# Side-chain changes in a minibinder against adenosylcobinamide kinase

The target was adenosylcobinamide kinase from Ferroacidibacillus organovorans, an enzyme of vitamin B12 biosynthesis. The site combined several loops with a largely nonpolar helical surface, and the 78-residue minibinder faced it with two helices and the loop between them.

Target sequence: MIEHVVLGGARSGKTAFAERATLTLAENAHVTPLYIATAVATDPEMRARIERHVQLRASRFVTREAPRDMLEIVDTLDPDAVCLIDCLATYMGTLWHDAGARVSDDALIAEGTALLEGLARRTPRFVIVSNEVGMGIVPETAAVRMYRDALGRWNALAAALAARVTLTVAGIPVQIKPSQHDTRSREQELRSREQELRSRTADSP

Starting binder sequence: SRAEMLGLMEELKELFGPYKAEAEALKAEFDAAVKSPAPDGGTRMAMVFEQLNEADELYDEKRDPILDKMQAVAEASS

This is the structural model for those sequences.
Amino acid sequence: MIEHVVLGGARSGKTAFAERATLTLAENAHVTPLYIATAVATDPEMRARIERHVQLRASRFVTREAPRDMLEIVDTLDPDAVCLIDCLATYMGTLWHDAGARVSDDALIAEGTALLEGLARRTPRFVIVSNEVGMGIVPETAAVRMYRDALGRWNALAAALAARVTLTVAGIPVQIKPSQHDTRSREQELRSREQELRSRTADSP
Amino acid sequence: SRAEMLGLMEELKELFGPYKAEAEALKAEFDAAVKSPAPDGGTRMAMVFEQLNEADELYDEKRDPILDKMQAVAEASS
Repeated sequence: MIEHVVLGGARSGKTAFAERATLTLAENAHVTPLYIATAVATDPEMRARIERHVQLRASRFVTREAPRDMLEIVDTLDPDAVCLIDCLATYMGTLWHDAGARVSDDALIAEGTALLEGLARRTPRFVIVSNEVGMGIVPETAAVRMYRDALGRWNALAAALAARVTLTVAGIPVQIKPSQHDTRSREQELRSREQELRSRTADSP
Repeated sequence: SRAEMLGLMEELKELFGPYKAEAEALKAEFDAAVKSPAPDGGTRMAMVFEQLNEADELYDEKRDPILDKMQAVAEASS
């Protein structure tokens, strides 16, 4: 099931927030969380960077790699697993690149739908990181536009399937699902339930 | 004043030029990653796209104060 989608720009604090949210879920479930890395590195500089981040996380997370085989990897996990998927943007990039000349908007959306609905139906609990796509300022190439549009649609579907959505801006997490309006309605409902429970307790000897 | 407005317009132009050059270079790098035979081409696409978004955000952060000053100068002149 998709517990939480965390969206943000570069250096927005999205990964740090998502790690903390995942650690909280895993602590409550009494499990060690998995960090599912989607990046592929053949460049020595990039590989060293990835390895450094793995080492920094090693005391709190078990790292698994799933650059293109996410649902297959997930199907090997314990049903009680708590997972951080970092991130959708690199996963989509790898699927696009693997498709090469066969890539299309429809094919990418079909792949994203299969992935995200697949994750939503499975029993492990997922926290998913993705990049906020922005609007662009200067004219885009066809490839950049297609990537932005497809990632935006993946993010929208992930957000629709998720129980909770947070946008990180300048290191500040902002919950956008459920909204603050929905939170006030829930608070009113909780007060009503509290009053009802108090009435039942008063009737019991 | 007119002189203040012309100075702000020049400031905006000097901000946009380097930003545009960086954005064009990043878009070319993205397209190159799409065509790359390396197995990490898709990861590079995602990294370059994030850098492009970061450049856009930084430009907006620097541009907005200039636009605010231009608005204030225009209002003081009417």

All structures and binding outcomes here were predicted computationally, and none came from an assay. Each variant was made from and compared with the best design so far, called the template.

## M45L

Binder M45, in the second helix, lay against target W96 and H97. Engineered into the template, M45L loosened predicted binding and was dropped. The leucine touched target G93 and Y147 instead, suggesting that the shorter, branched side chain could not reach methionine's aromatic partners.

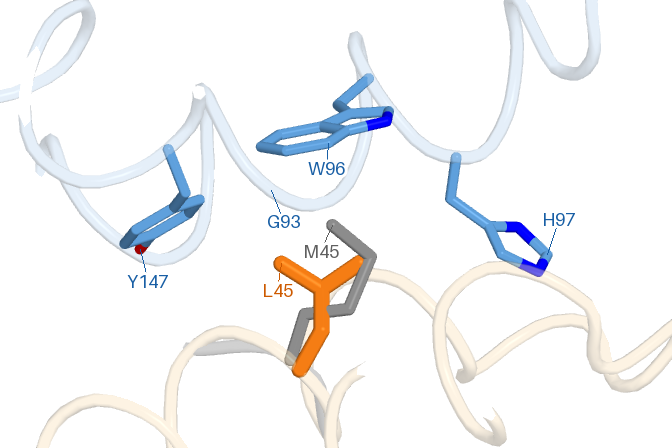
M45L with target G93, W96, H97 and Y147, showing the old side chain in gray, the new one in orange and target residues in blue. Each close-up shows one of several predicted models, with close polar atoms joined by dashes; the discussion ignores those that don't recur across predictions.

## M47Q

Binder M47, in the second helix, rested against target M46. When M47Q was applied, predicted binding stayed roughly flat, and the template was retained. Glutamine only grazed target M46, so the methionine pairing probably contributed little.

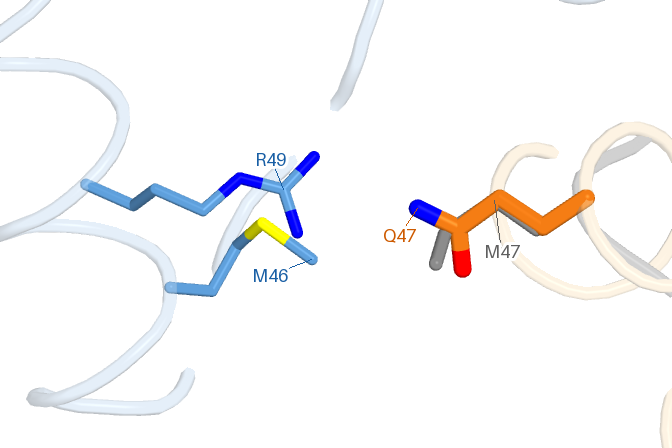
M47Q with target M46 and R49.

## R44F/M47A/E50D

In the second helix, binder R44 formed a salt bridge with target D43, and M47 touched target M46. Binder E50 contacted target A10 and paired with K14. For predicted binding, R44F/M47A/E50D was harmful, and it was discarded. F44 and A47 made no lasting contact, while D50 kept target A10 and hydrogen-bonded to N131. Losing both salt bridges was a plausible cause, though no change was isolated.

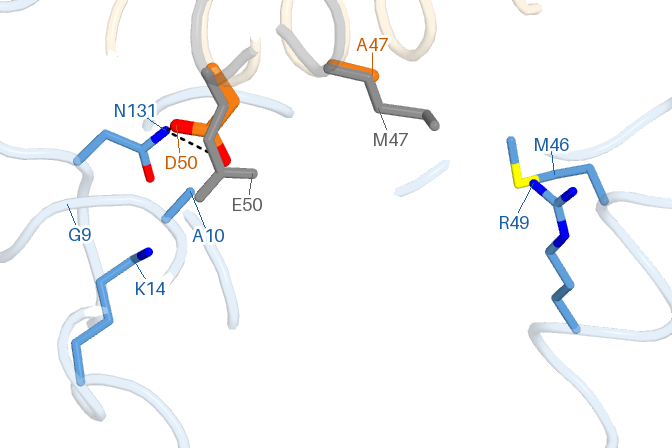
E50D and M47A with target G9, A10, K14, M46, R49 and N131.

## K27R/F30L/E54Q

In the first helix, binder K27 hydrogen-bonded to the backbone of target P139, and F30 lay against target A143, V144 and Y147. Binder E54, in the second helix, touched target A10 and paired with R11. Introduced together, K27R/F30L/E54Q greatly loosened predicted binding and was rejected. No reliable complex was modelled. A smaller side chain on the nonpolar patch or the missing charge may have mattered, but the changes could not be separated.

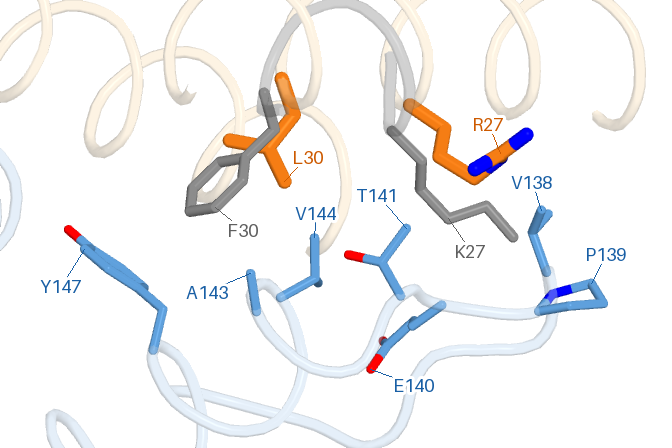
K27R and F30L with target V138, P139, E140, T141, A143, V144 and Y147.

## M45F/E50D/E57K

Binder M45 contacted target W96 and H97, E50 contacted target A10 and K14, and E57, farther along the helix, brushed target G9. With M45F/E50D/E57K applied, predicted binding went down, and the template stood. F45 touched target G93, W96, H97 and Y147, and K57 paired with target E132. However, D50 reached the backbone of target A10 without bridging to K14, and binder F16 and Y19 lost target V138. Aspartate may have been too short, or the rigid phenylalanine may have shifted the binder.

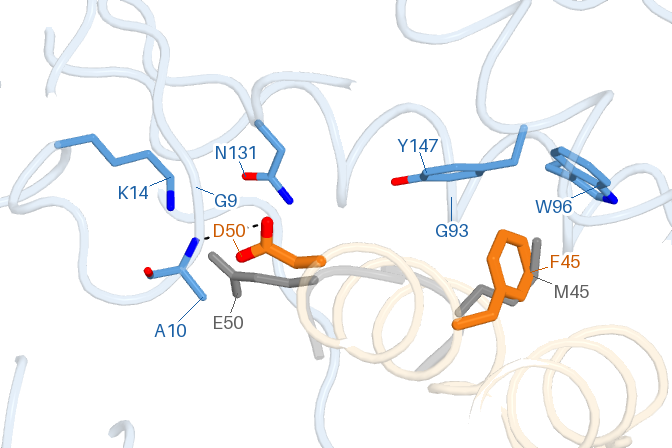
M45F and E50D with target G9, A10, K14, G93, W96, N131 and Y147.

## E29Q

Binder E29, in the first helix, had no persistent target contact. For predicted binding, E29Q was largely inconsequential and was not kept. Glutamine also stayed clear of the target, so the charge here appeared unimportant.

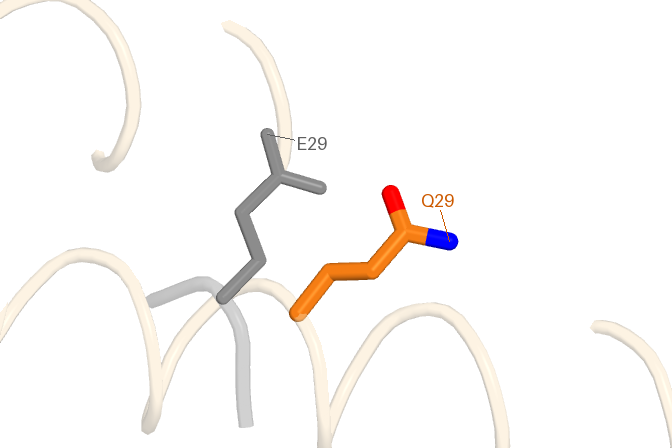
E29Q, with no target residue near enough to draw.

## E57K

Binder E57 lay at the edge of the site, grazing target G9. Engineered alone into the template, E57K roughly preserved predicted binding and was not adopted. The lysine made no stable contact, and its earlier bridge to target E132 did not recur. The loss with M45F/E50D/E57K therefore more likely came from the other two changes.

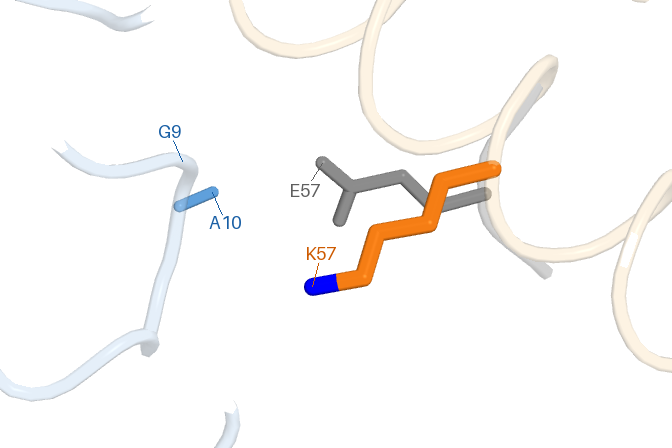
E57K with target G9 and A10.

## K27Q

Binder K27 donated a hydrogen bond to the backbone of target P139. When K27Q was applied, predicted binding went up, and this variant became the template. Glutamine kept that bond, added one to the backbone of target T141, and lay against E140 and V144. Binder K20 and A23 also gained target V138, and binder N53 bonded to target R148. A neutral amide, able to both donate and accept hydrogen bonds, probably fitted this loop better than lysine's charged tip.

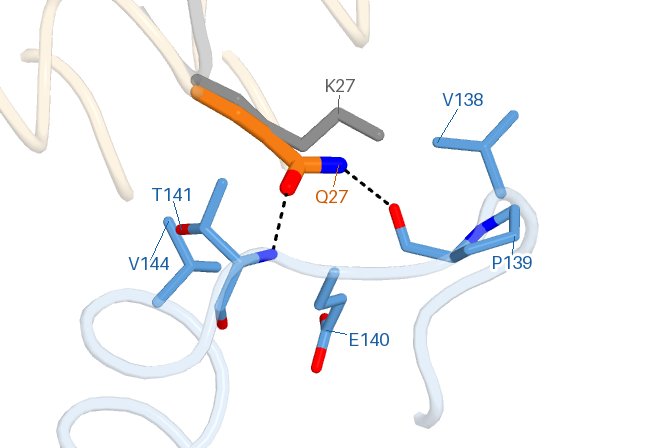
K27Q with target V138, P139, E140, T141 and V144.

## E29Q

Binder E29 remained out of contact in the new template. For predicted binding, E29Q again made little difference and was left out. Q29 found no partner, consistent with a position outside the interface.

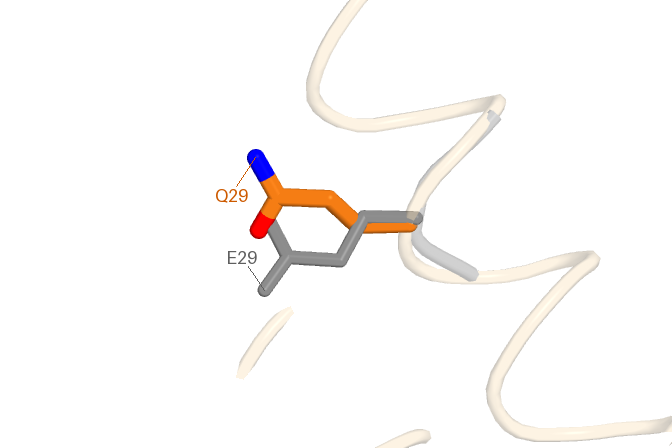
E29Q, with no target residue in drawing range.

## E11Q

Binder E11, early in the first helix, had no regular partner on the target. Introduced into the template, E11Q left predicted binding about the same and was not retained at this point. Glutamine likewise made no contact, which probably explained the indifference.

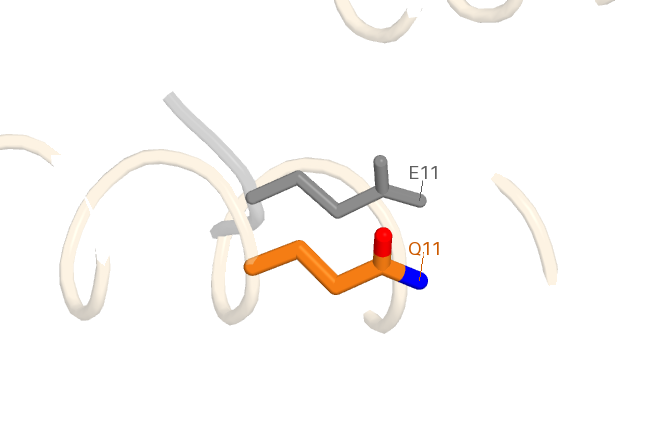
E11Q, with no target residue close enough to show.

## F49W

Binder F49, in the second helix, sat among target V133, V144, Y147 and the side chain of R148. With F49W applied, predicted binding went down, and phenylalanine was kept. Tryptophan touched the same residues, but binder A46 lost target A89, N53 lost its bond to target R148, and E54 lost target A10. The larger ring may have nudged the helix away from the surface.

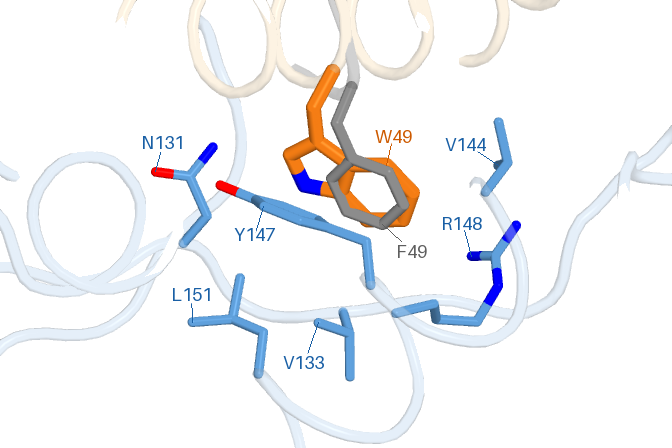
F49W with target N131, V133, V144, Y147, R148 and L151.

## Q27Y/G42L/N53Y

Binder Q27 bonded to the backbone of target P139 and T141, and G42, early in the second helix, lightly touched target G93, T94 and H97. Binder N53 bonded to target R148 and the backbone of E132. For predicted binding, Q27Y/G42L/N53Y was severely harmful and was discarded. The variant had no dependable modelled placement. Each change added bulk and two removed hydrogen-bonding amides, so any could have been responsible.

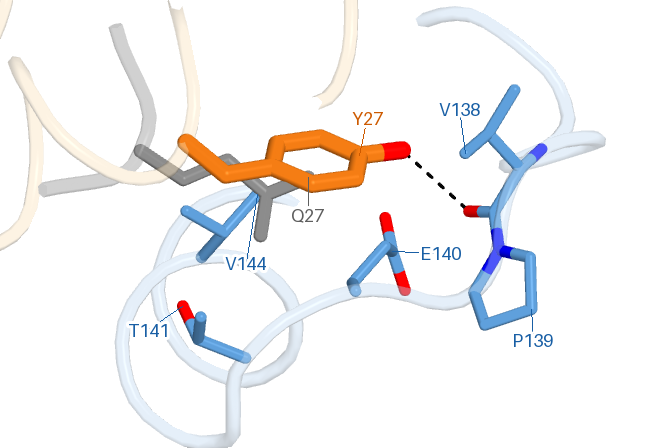
Q27Y with target V138, P139, E140, T141 and V144.

## E11Q/N53Q/D56H

Binder E11 was out of contact, and N53 bonded to target R148 and the backbone of E132. Binder D56, one helical turn on, touched target I137 and formed a salt bridge with R148. Engineered into the template, E11Q/N53Q/D56H tightened predicted binding, and all three changes were carried forward.

Q53 bonded to the backbone of target G134, and H56 lay against target G136. Binder F16 replaced Y19 against target I137, and E50 gained a bond to target N131, while Q27 lost its bond to target T141. Since E11Q alone had been neutral, the gain probably came from position 53, position 56 or both. A closer fit to the exposed backbone of the glycine-containing loop may have outweighed the lost bonds to target R148.

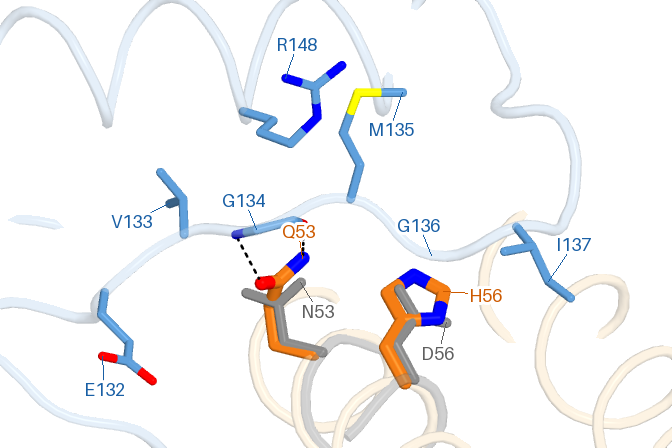
N53Q and D56H with target E132, V133, G134, M135, G136, I137 and R148.

## K20R/T43G/Y59P

Binder K20 touched target V138, and Y59 touched target I137. Binder T43 lay against target A39 and T90 and bonded to the backbone of V40. When K20R/T43G/Y59P was applied, predicted binding fell sharply, and the template was unchanged. No credible arrangement of the complex emerged. Glycine and proline both tend to destabilize helices, and here they also replaced contacting side chains, though neither was tested alone.

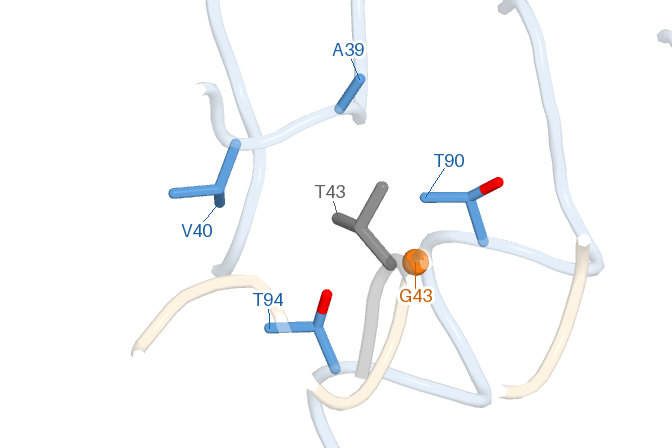
T43G with target A39, V40, T90 and T94.

## M9E/E29Q/A38E

Binder M9 and E29, in the first helix, did not engage the target, and A38, in the connecting loop, skimmed target H97. For predicted binding, M9E/E29Q/A38E was essentially inconsequential and was not adopted. E9 and Q29 made no contact, and E38 only brushed target T42 and H97. All three seemed too peripheral to matter.

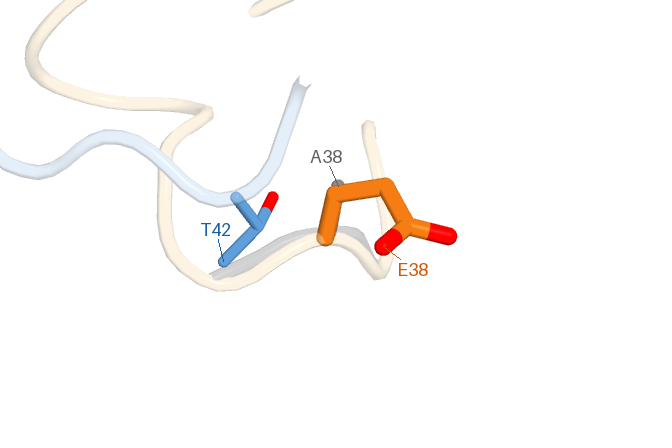
A38E with target T42.

## Q27N

Binder Q27 bonded to the backbone of target P139 and rested against E140 and V144. Introduced into the template, Q27N loosened predicted binding and was dropped. Asparagine bonded to the backbone of target P139 and T141 and touched E140, but lost V144. Binder K20 and A23 lost target V138 and F16 lost I137, although other contacts formed nearby. The shorter amide may have drawn the helix into a less favorable position, despite the added hydrogen bonds.

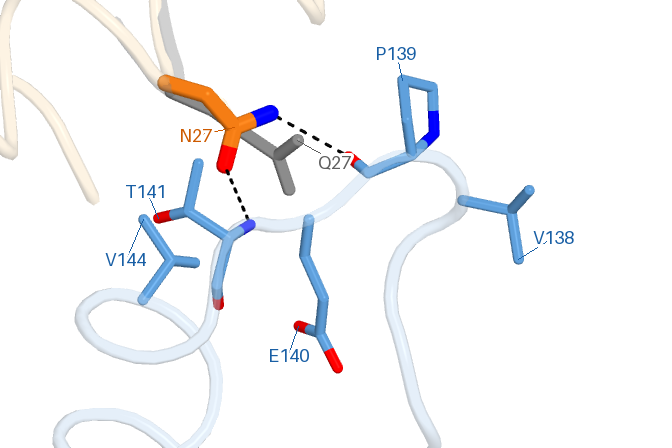
Q27N with target V138, P139, E140, T141 and V144.

## A38E

Binder A38 made only glancing contact with target H97. With A38E applied alone, predicted binding stayed roughly flat, and alanine was retained. Glutamate made the same marginal contact, and its charge probably remained in solvent.

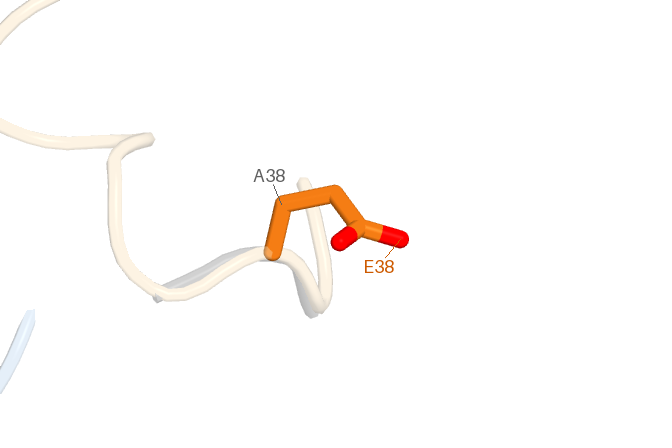
A38E, with no target residue near enough to draw.

## V34T/G42L/T43L

Binder V34, late in the first helix, grazed target W96, H97 and A143, and G42 grazed target G93, T94 and H97. Binder T43 touched target A39 and T90 and bonded to the backbone of V40. For predicted binding, V34T/G42L/T43L was very harmful and was rejected. The complex could not be modelled with confidence. Leucine may have crowded the target at position 42, and it removed the hydroxyl at position 43. Both G42L variants and both T43 variants fared very poorly, but each carried other changes.

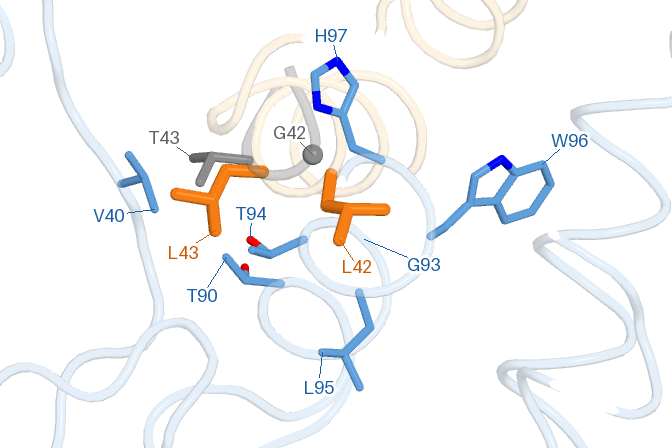
T43L and G42L, superposed on the template's pose, with target V40, T90, G93, T94, L95, W96 and H97.

## The best design and what the target favored

The best design carried E11Q/K27Q/N53Q/D56H. Its predicted binding was far better than that of the starting binder, and its interface was modelled with confidence.

Best binder sequence: SRAEMLGLMEQLKELFGPYKAEAEALQAEFDAAVKSPAPDGGTRMAMVFEQLQEAHELYDEKRDPILDKMQAVAEASS

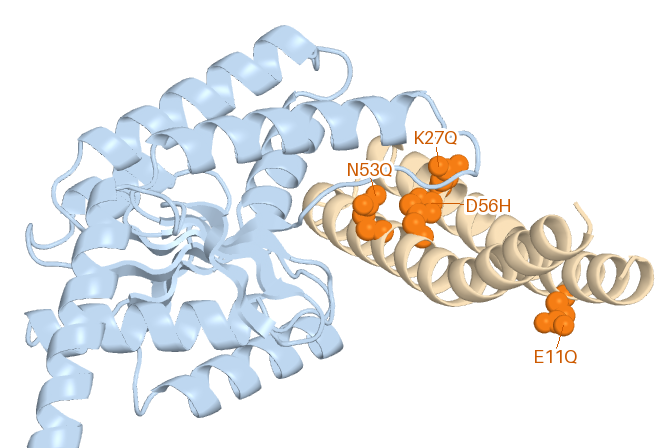
The whole complex, with the target in pale blue, the binder in pale orange and side chains that differ from the start as orange spheres.

The predictions favored a closely fitted nonpolar center. Binder F30 and F49 covered the patch around target V144 and Y147, and M45 reached target W96 and H97. Phenylalanine did better than tryptophan at position 49, and methionine better than leucine at 45. Binder F16, Y19, K20, A23 and Y59 supplied nonpolar contact with target I137 and V138.

Along the target loop from G134 to T141, the predictions favored polar side chains with enough reach to meet the backbone. Glutamine outperformed lysine and asparagine at binder position 27, and Q53 and H56 were favored in combination. Binder positions 9, 11, 29, 38, 47 and 57 tolerated polar or charged replacements.

On the weaker evidence of combined changes, the predictions favored keeping binder E50 long enough to pair with target K14, G42 small, and T43 able to bond to the backbone of target V40. They argued against adding bulk where the binder already sat close, and against new glycine or proline in the second helix.